Mutations in a minibinder against replication factor A protein 3

The target is replication factor A protein 3 from Mucoromycotina.

Target sequence: MEKPTPRINSGLRQKYIDKTVRLTGKVVSFTGESALVESSDGGQIIIKTNRDTTWGTSYVELIGRVEKDFTFTEFSSINLGENIDLKLVDKVVEYGQKYPDLFE

Starting binder sequence: MTRKEAIRYIIDQAAHVYIASGGNEIEATEEVKDWLVERYGVSEEKAIKFTKSAFNLFRDGKIKPLKKDLKELLEEMR

The predicted pose of the binder on its target:
């Protein structure tokens, strides 16, 4: 049975290089094959989008891999709508790191 | 699914619902409660207590009430 994919922010990328993770953020721009997403800690991440990715809302949740150059390769995404509190998301990320027994 | 895997899914679902609600705890509590009752057949009372404790962890880092309420919820899932 697979455990839930860890939730990270931009500051945690070093810890999760080459790992599959979950990233919640606000879409800043989208240019076809790449995008810029503001993560829950305010850091902006370059996303290498899936060929068929179309984001219909400002906030998305991404599952993907952190690359050695700190870009993020998207595997899948979920539209989260317009009413997301990134500070709350960052708290969830923070407590997931503090209490890994409950999240990983 | 192991007990440890079940714990991780339950906590992750609570986190997901809370995030997706934009922090609307009234609506989020109802949604997590309904999911727990439907999926695991637990009482509404224990599902609500667990859910509120999980949200308190996410907001304030309060781990001890969550561990207690999670233990009681898991006893109903057998």
């Amino acid at each position: 049975m697979e455990k839930p994919t860890p939730r990270i922010n931009s500051g945690l990328r070093q810890k999760y290089i080459d790992k599959t993770v979950r990233l919640t953020g606000k879409v800043v721009s989208f240019t076809g094959e790449s995008a810029l997403v503001e993560s829950s800690d305010g850091g902006q991440i370059i996303i290498k989008t899936n060929r068929d990715t179309t984001w219909g809302t400002s906030y998305v949740e991404l599952i993907g891999r952190v690359e050695k150059d700190f870009t993020f390769t998207e595997f899948s995404s979920i539209n989260l709508g317009e009413n997301i509190d990134l500070k709350l998301v960052d708290k969830v990320v923070e407590y997931g790191q503090k209490y890994p027994d409950l999240f990983e | 699914m192991t007990r440890k895997e079940a714990i991780r899914y339950i906590i992750d679902q609570a986190a997901h619902v809370y995030i997706a609600s934009g922090g609307n705890e009234i609506e989020a509590t109802e949604e997590v409660k309904d999911w727990l009752v439907e999926r695991y057949g637990v009482s509404e009372e224990k599902a609500i207590k667990f859910t509120k404790s999980a949200f308190n962890l996410f907001r304030d880092g309060k781990i001890k009430p969550l561990k207690k309420d999670l233990k009681e919820l898991l006893e109903e899932m057998r």

All structures and binding effects here are model predictions, so experiments might show something different.

The first mutant has isoleucine in place of Ala20, in the binder's first helix, and glutamine in place of Gly22, in the loop that follows. What the pair does to predicted binding, relative to the starting design as parent, is reduce it. Ala20 only grazes the target's Ile84, and isoleucine adds no more than a light touch on target Leu80. Gly22 skims target Asn83 and Asp85, whereas glutamine lies against Ile84 and Asp85 and hydrogen bonds to the Asp85 backbone. These added contacts do not explain the loss. The loop may need the flexibility of glycine, but neither mutation is tested alone.

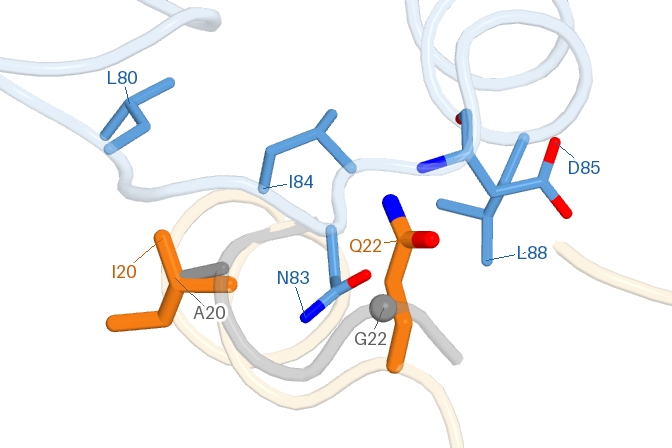
Isoleucine in place of Ala20 and glutamine in place of Gly22 near target Leu80, Asn83, Ile84 and Asp85, with old side chains in gray, new ones in orange and target residues in blue. Only one of the repeated predictions is pictured each time, with dashes for its possible hydrogen bonds; the text follows the consensus of the predictions, so the two can differ.

As a result of putting methionine in place of Arg8, in the binder's first helix, predicted affinity is lost. Arginine lies across the target's Lys3, Pro4 and Glu104 and donates a hydrogen bond to the backbone of Glu104, the last residue of that chain. Methionine keeps the packing and extends it to target Phe103, but cannot donate that bond. A positive, hydrogen-bonding tip probably suits this acidic chain end better than extra nonpolar surface does.

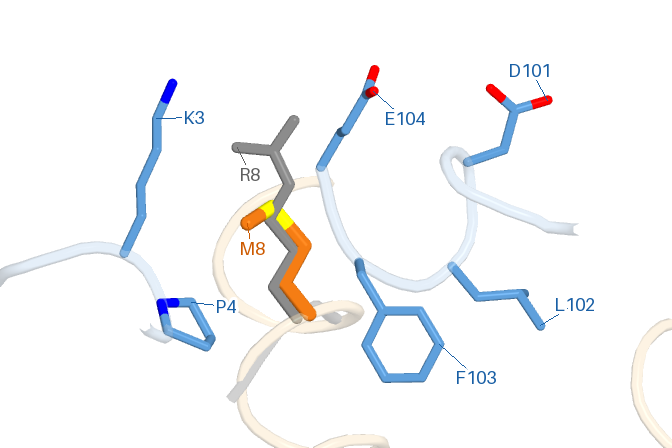
Methionine in place of Arg8, with target Lys3, Pro4, Phe103 and Glu104.

Once threonine is in place of Asp60, in the binder's third helix, the modelled interaction is preserved much as in the parent. Aspartate brushes the target's Tyr95, and the mutant forms a hydrogen bond to that residue through its own backbone. Such a bond needs no particular side chain, and the negative charge appears dispensable. The parent stays as it is.

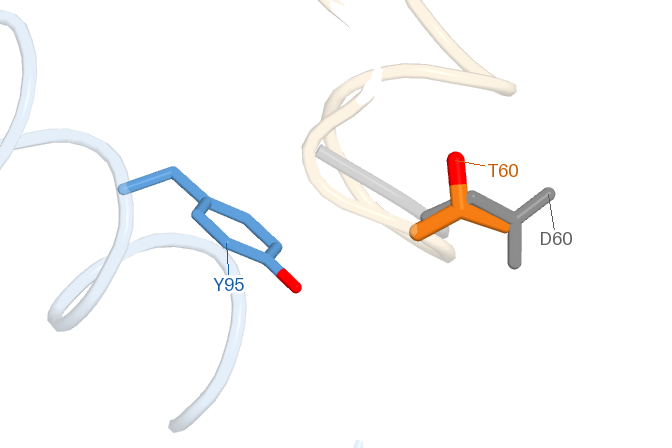
Threonine in place of Asp60, beside target Tyr95.

With phenylalanine in place of Ile11, in the binder's first helix, predicted binding goes down. Isoleucine rests against the target's Phe103, and the larger ring reaches target Leu102 as well. At the same time, binder Arg8 comes close to the target's Lys3, which is also positive. The ring may crowd this patch and shift its neighbours, although the charge pairing is a doubtful explanation because it also occurs in a design that fares well.

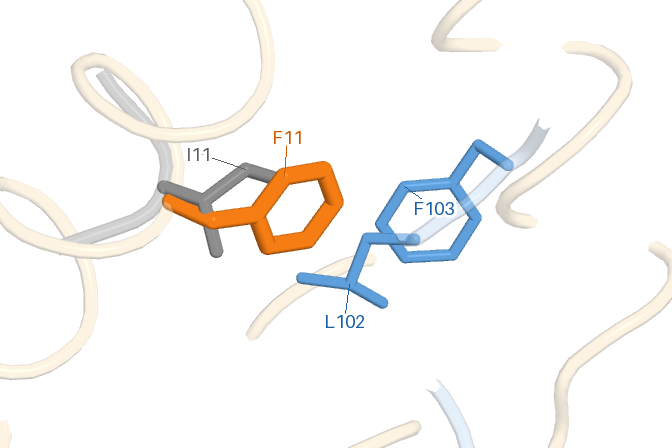
Phenylalanine in place of Ile11, with target Leu102 and Phe103.

What glutamine in place of Glu5 does to computed binding is essentially nothing. This residue in the binder's first helix goes from a faint contact with the target's Met1 to a fuller one, while binder Tyr9 loses its hold on the same methionine. Chain ends are often mobile, so trading contacts there plausibly counts for little. The mutation is not kept.

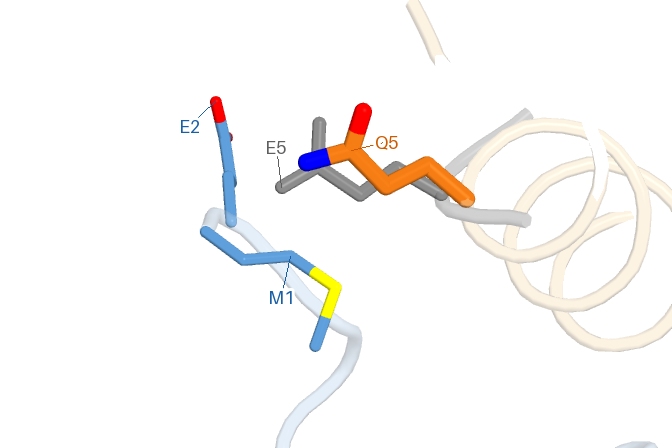
Glutamine in place of Glu5, near target Met1 and Glu2.

As a result of placing tyrosine where Leu66 sits, in the binder's fourth helix, a large amount of predicted affinity is lost. Leucine only just reaches the target's Leu102, and tyrosine presses against it. Elsewhere, binder Leu57 leaves target Tyr99, binder Met1 and Tyr9 leave target Met1, and binder His16 gains a hydrogen bond to target Glu61. Changes this widespread suggest that the ring is too bulky for the site and alters how the binder sits.

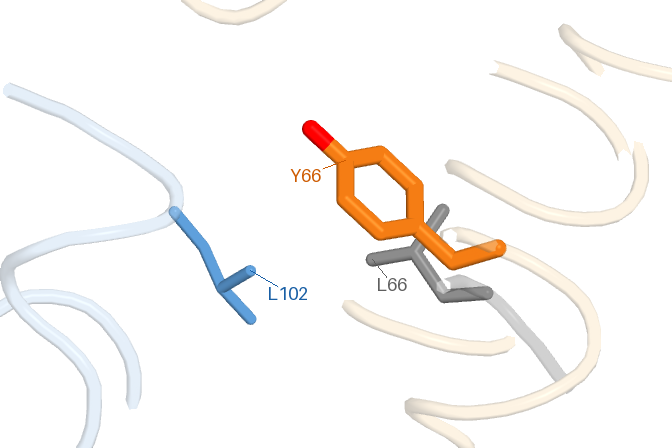
Tyrosine in place of Leu66, beside target Leu102.

Once leucine is in place of Ile19, in the binder's first helix, the predicted interaction stays about as strong as in the parent. Isoleucine nestles against Val89 and Val92 on a target helix. Leucine keeps both and adds target Leu88, while binder Tyr9 slips off target Met1. This hydrophobic patch seems to accept either shape of a medium aliphatic side chain, and the parent keeps isoleucine.

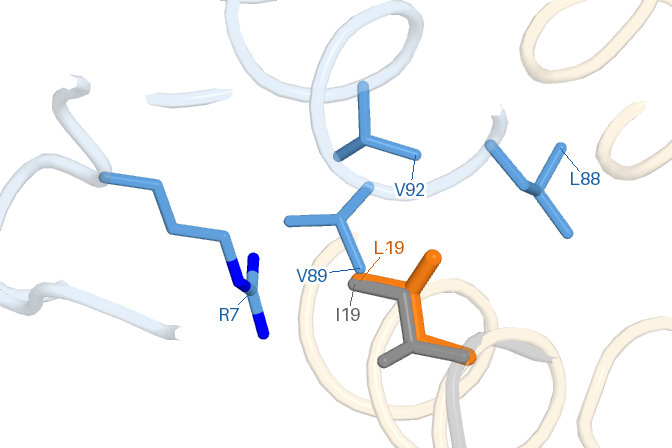
Leucine in place of Ile19, with target Leu88, Val89 and Val92.

With valine in place of Ile63, in the binder's fourth helix, modelled binding stays put. Both side chains lean on the target's Tyr99, so the extra carbon of isoleucine apparently contributes little. The parent is again unchanged.

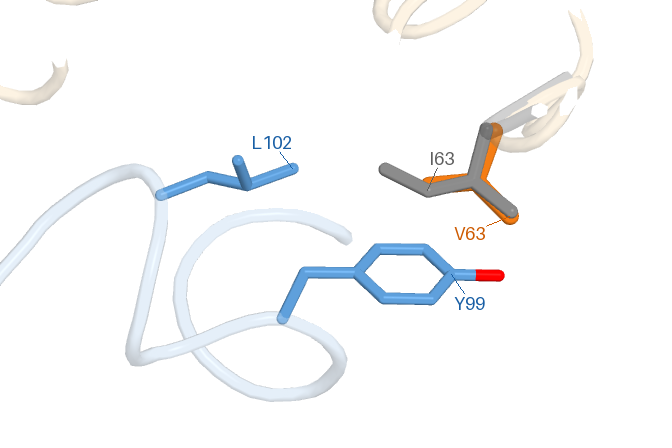
Valine in place of Ile63, with target Tyr99 and Leu102.

What phenylalanine in place of Leu57 does to predicted binding is improve it. From the binder's third helix, leucine makes its contact with the target's Tyr99. Phenylalanine spans target Tyr95, Tyr99, Leu102 and Phe103, a largely aromatic cluster near the end of the target chain. A flat, nonpolar ring probably fills the space among these side chains more completely than leucine can. This mutant becomes the parent.

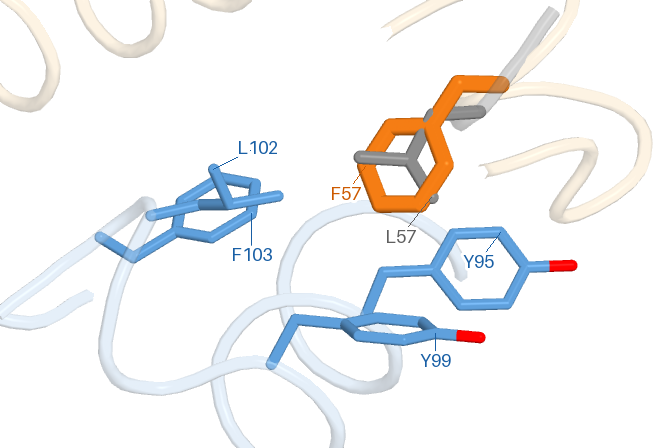
Phenylalanine in place of Leu57, among target Tyr95, Tyr99, Leu102 and Phe103.

As a result of putting arginine in place of Lys67, in the binder's fourth helix, computed affinity is gained. Lysine has no lasting contact with the target, whereas arginine forms a salt bridge with target Asp101, next to the hydrophobic cluster. The charge is the same, so the advantage likely comes from the slightly longer reach of arginine and its broad guanidinium group, which pairs well with a carboxylate. Arg67 joins Phe57 in the parent.

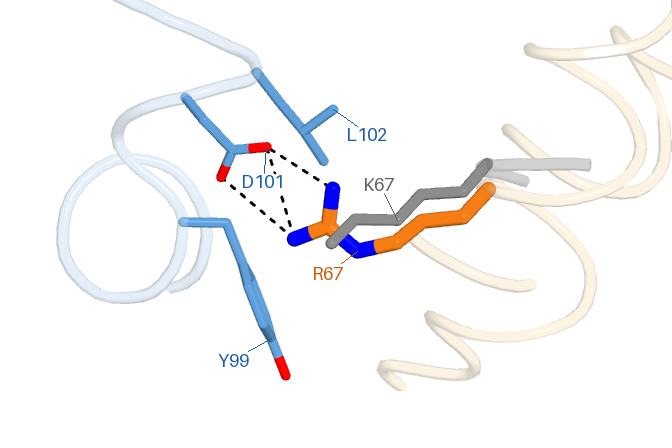
Arginine in place of Lys67, with target Tyr99, Asp101 and Leu102.

Once glycine is in place of Ala15 and lysine in place of Ser21, both in the binder's first helix, the predicted interaction is undermined. Alanine lightly touches the target's Arg7 and Val92, and serine lightly touches its Asn83, but neither replacement holds any contact. Binder Ile19 moves against target Arg7 and binder Phe58 against target Phe103, while binder Asp12 loses its salt bridge to Arg7. That lost bridge could account for the result, as could the tendency of glycine to loosen a helix. The effects of the two mutations cannot be separated.

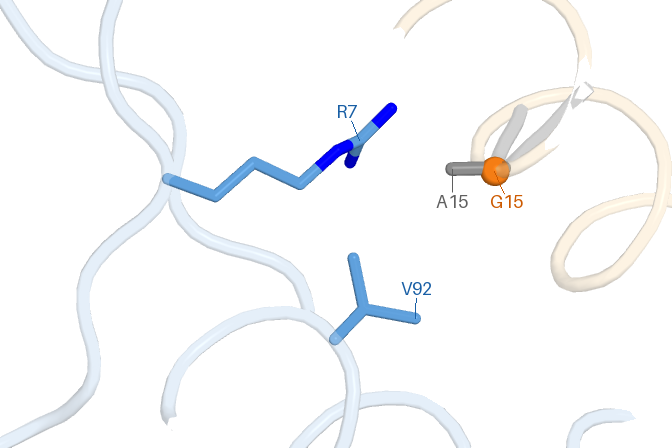
Glycine in place of Ala15, near target Arg7 and Val92.

With leucine back in place of Phe57, now in a binder that carries Arg67, predicted binding goes down. Leucine still meets the target's Tyr95 and Tyr99 but falls short of Leu102 and Phe103. Binder Phe58 picks up contact with target Phe103, apparently without making up the difference. The reversal supports the idea that the ring's fuller coverage matters, and Phe57 stays.

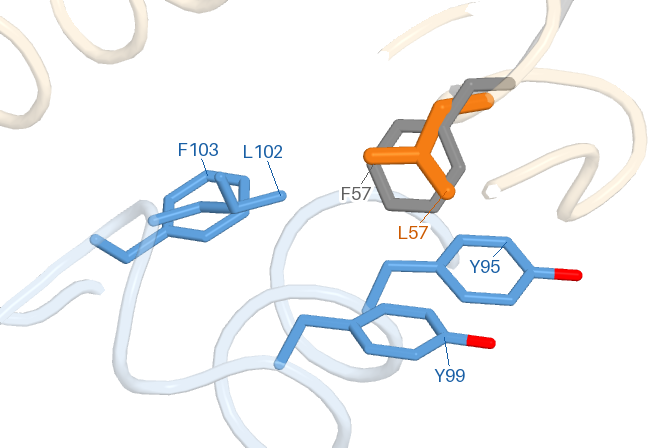
Leucine in place of Phe57, among target Tyr95, Tyr99, Leu102 and Phe103.

The next mutant has aspartate in place of Glu25, in the binder's second helix, and tyrosine in place of Asp60, in its third. What this pair does to modelled binding is improve it. Position 25 stays clear of the target with either side chain, and Tyr60 only brushes target Tyr95, as aspartate does. The contacts therefore offer no explanation, and the gain cannot be assigned to either mutation. Both are carried into the parent.

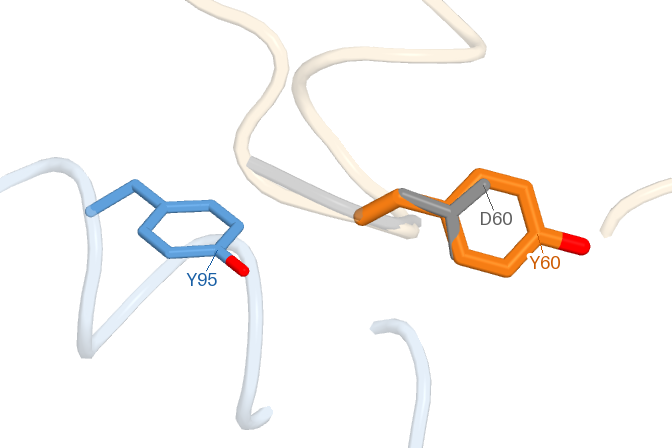
Tyrosine in place of Asp60, beside target Tyr95.

As a result of putting tryptophan in place of Phe57, predicted affinity falls steeply. The larger ring system keeps contact with the target's Tyr95, Tyr99 and Leu102 but loses Phe103. Binder Ile7 comes away from target Leu102, and binder Arg8 loses both its packing and its hydrogen bond with target Glu104. New contacts, from binder His16 to target Glu61 and from binder Ile63 to target Leu102, do not compensate. Tryptophan seems too large to seat as phenylalanine does and may push the end of the target chain away from the binder's first helix.

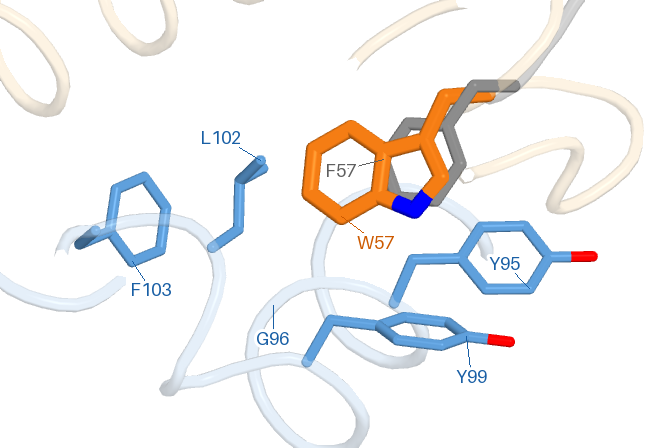
Tryptophan in place of Phe57, with target Tyr95, Gly96, Tyr99, Leu102 and Phe103.

Once tyrosine is in place of Phe57, the computed interaction is severely undermined. Tyrosine hydrogen bonds to the backbone of the target's Tyr95 and lies against Tyr95, Tyr99 and Leu102, but it too misses Phe103. Binder Arg8 again lets go of target Glu104, and binder Ile7 shifts from target Leu102 to Phe103. Hydrogen bonds also appear from binder His16 to target Glu61 and from the backbone of binder Tyr60 to target Tyr95. The added hydroxyl probably forces the ring into a poorer position, which suggests that this site selects for size and shape as well as aromatic character.

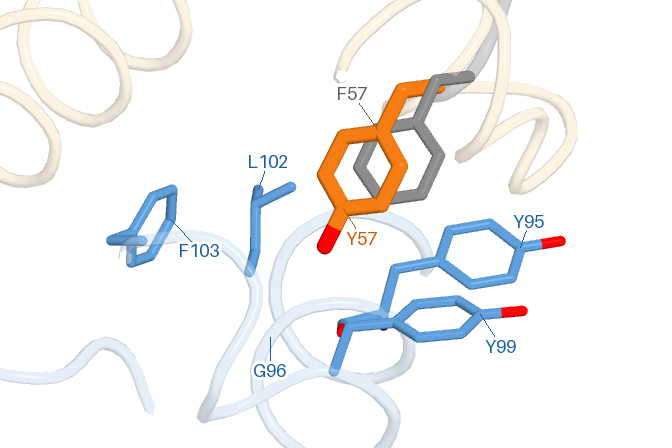
Tyrosine in place of Phe57, with target Tyr95, Gly96, Tyr99, Leu102 and Phe103.

With glutamate in place of Asp12, in the binder's first helix, predicted binding stays put. Both acids form salt bridges with the target's Arg7 and Arg22. The longer one trades packing against target Pro4 for packing against Arg22, and approaches the negative charge of target Glu61. Binder Arg8 moves its hydrogen bond from the backbone of target Glu104 to that of Glu2, and the His16 and Tyr60 bonds of the previous mutant reappear. Binder Arg59 loses a salt bridge with target Asp85, and binder Phe57 loses target Phe103, so that contact alone cannot explain the results at position 57. The retained bridges to the target arginines may be what keeps the outcome level. The parent keeps aspartate.

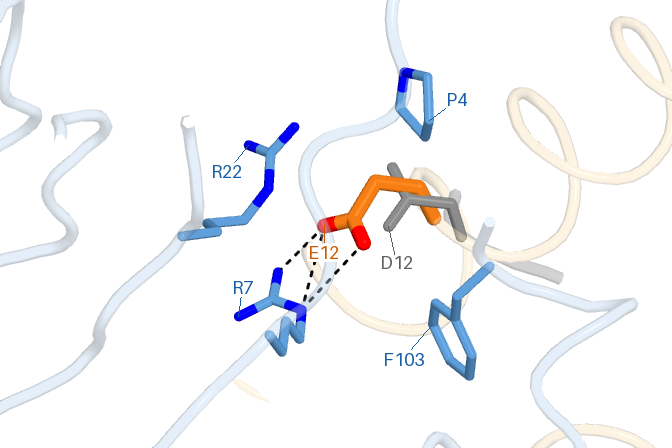
Glutamate in place of Asp12, with target Pro4, Arg7 and Arg22.

The best design overall has aspartate in place of Glu25, phenylalanine in place of Leu57, tyrosine in place of Asp60 and arginine in place of Lys67. It is predicted to bind far better than the starting design, and its interface is modelled with confidence.

Final binder sequence: MTRKEAIRYIIDQAAHVYIASGGNDIEATEEVKDWLVERYGVSEEKAIKFTKSAFNFFRYGKIKPLRKDLKELLEEMR

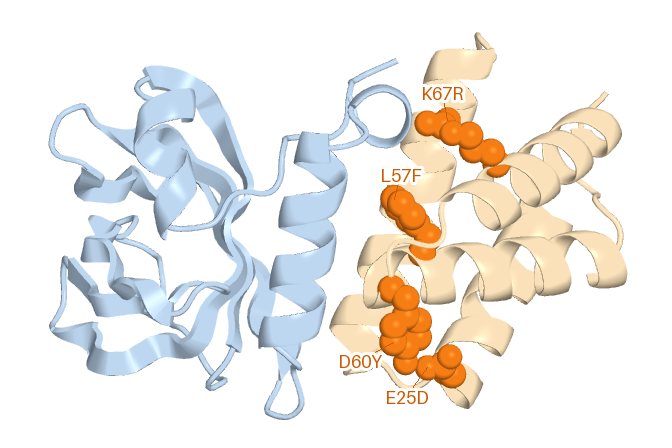
The final complex, with the target in pale blue, the binder in pale orange and the side chains that differ from the start as orange spheres.

The predictions favor a binder that fits closely against the target's Tyr95, Tyr99, Leu102 and Phe103. Binder position 57 does best with phenylalanine, with leucine apparently too small and tyrosine or tryptophan much worse. Aliphatic binder residues surround it: Ile7 and Ile11 on the Leu102 and Phe103 side, and isoleucine or valine at 63 against Tyr99. The neighbouring target patch of Leu88, Val89 and Val92 is covered by binder Tyr18, Phe58 and either isoleucine or leucine at 19.

Around this core, the predictions favor arginine at binder position 67 for target Asp101, arginine at 8 for the end of the target chain, and either acid at 12 for target Arg7 and Arg22. Binder Arg59 also pairs with target Asp85, though it is never varied, and Asp25 and Tyr60 are supported only as a pair. The models argue against the aromatic rings tried at 11 and 66, methionine at 8, Ile20 combined with Gln22, and Gly15 combined with Lys21. Several of these add contacts yet lower predicted binding, so a new contact appears worthwhile only when the rest of the interface can accommodate it.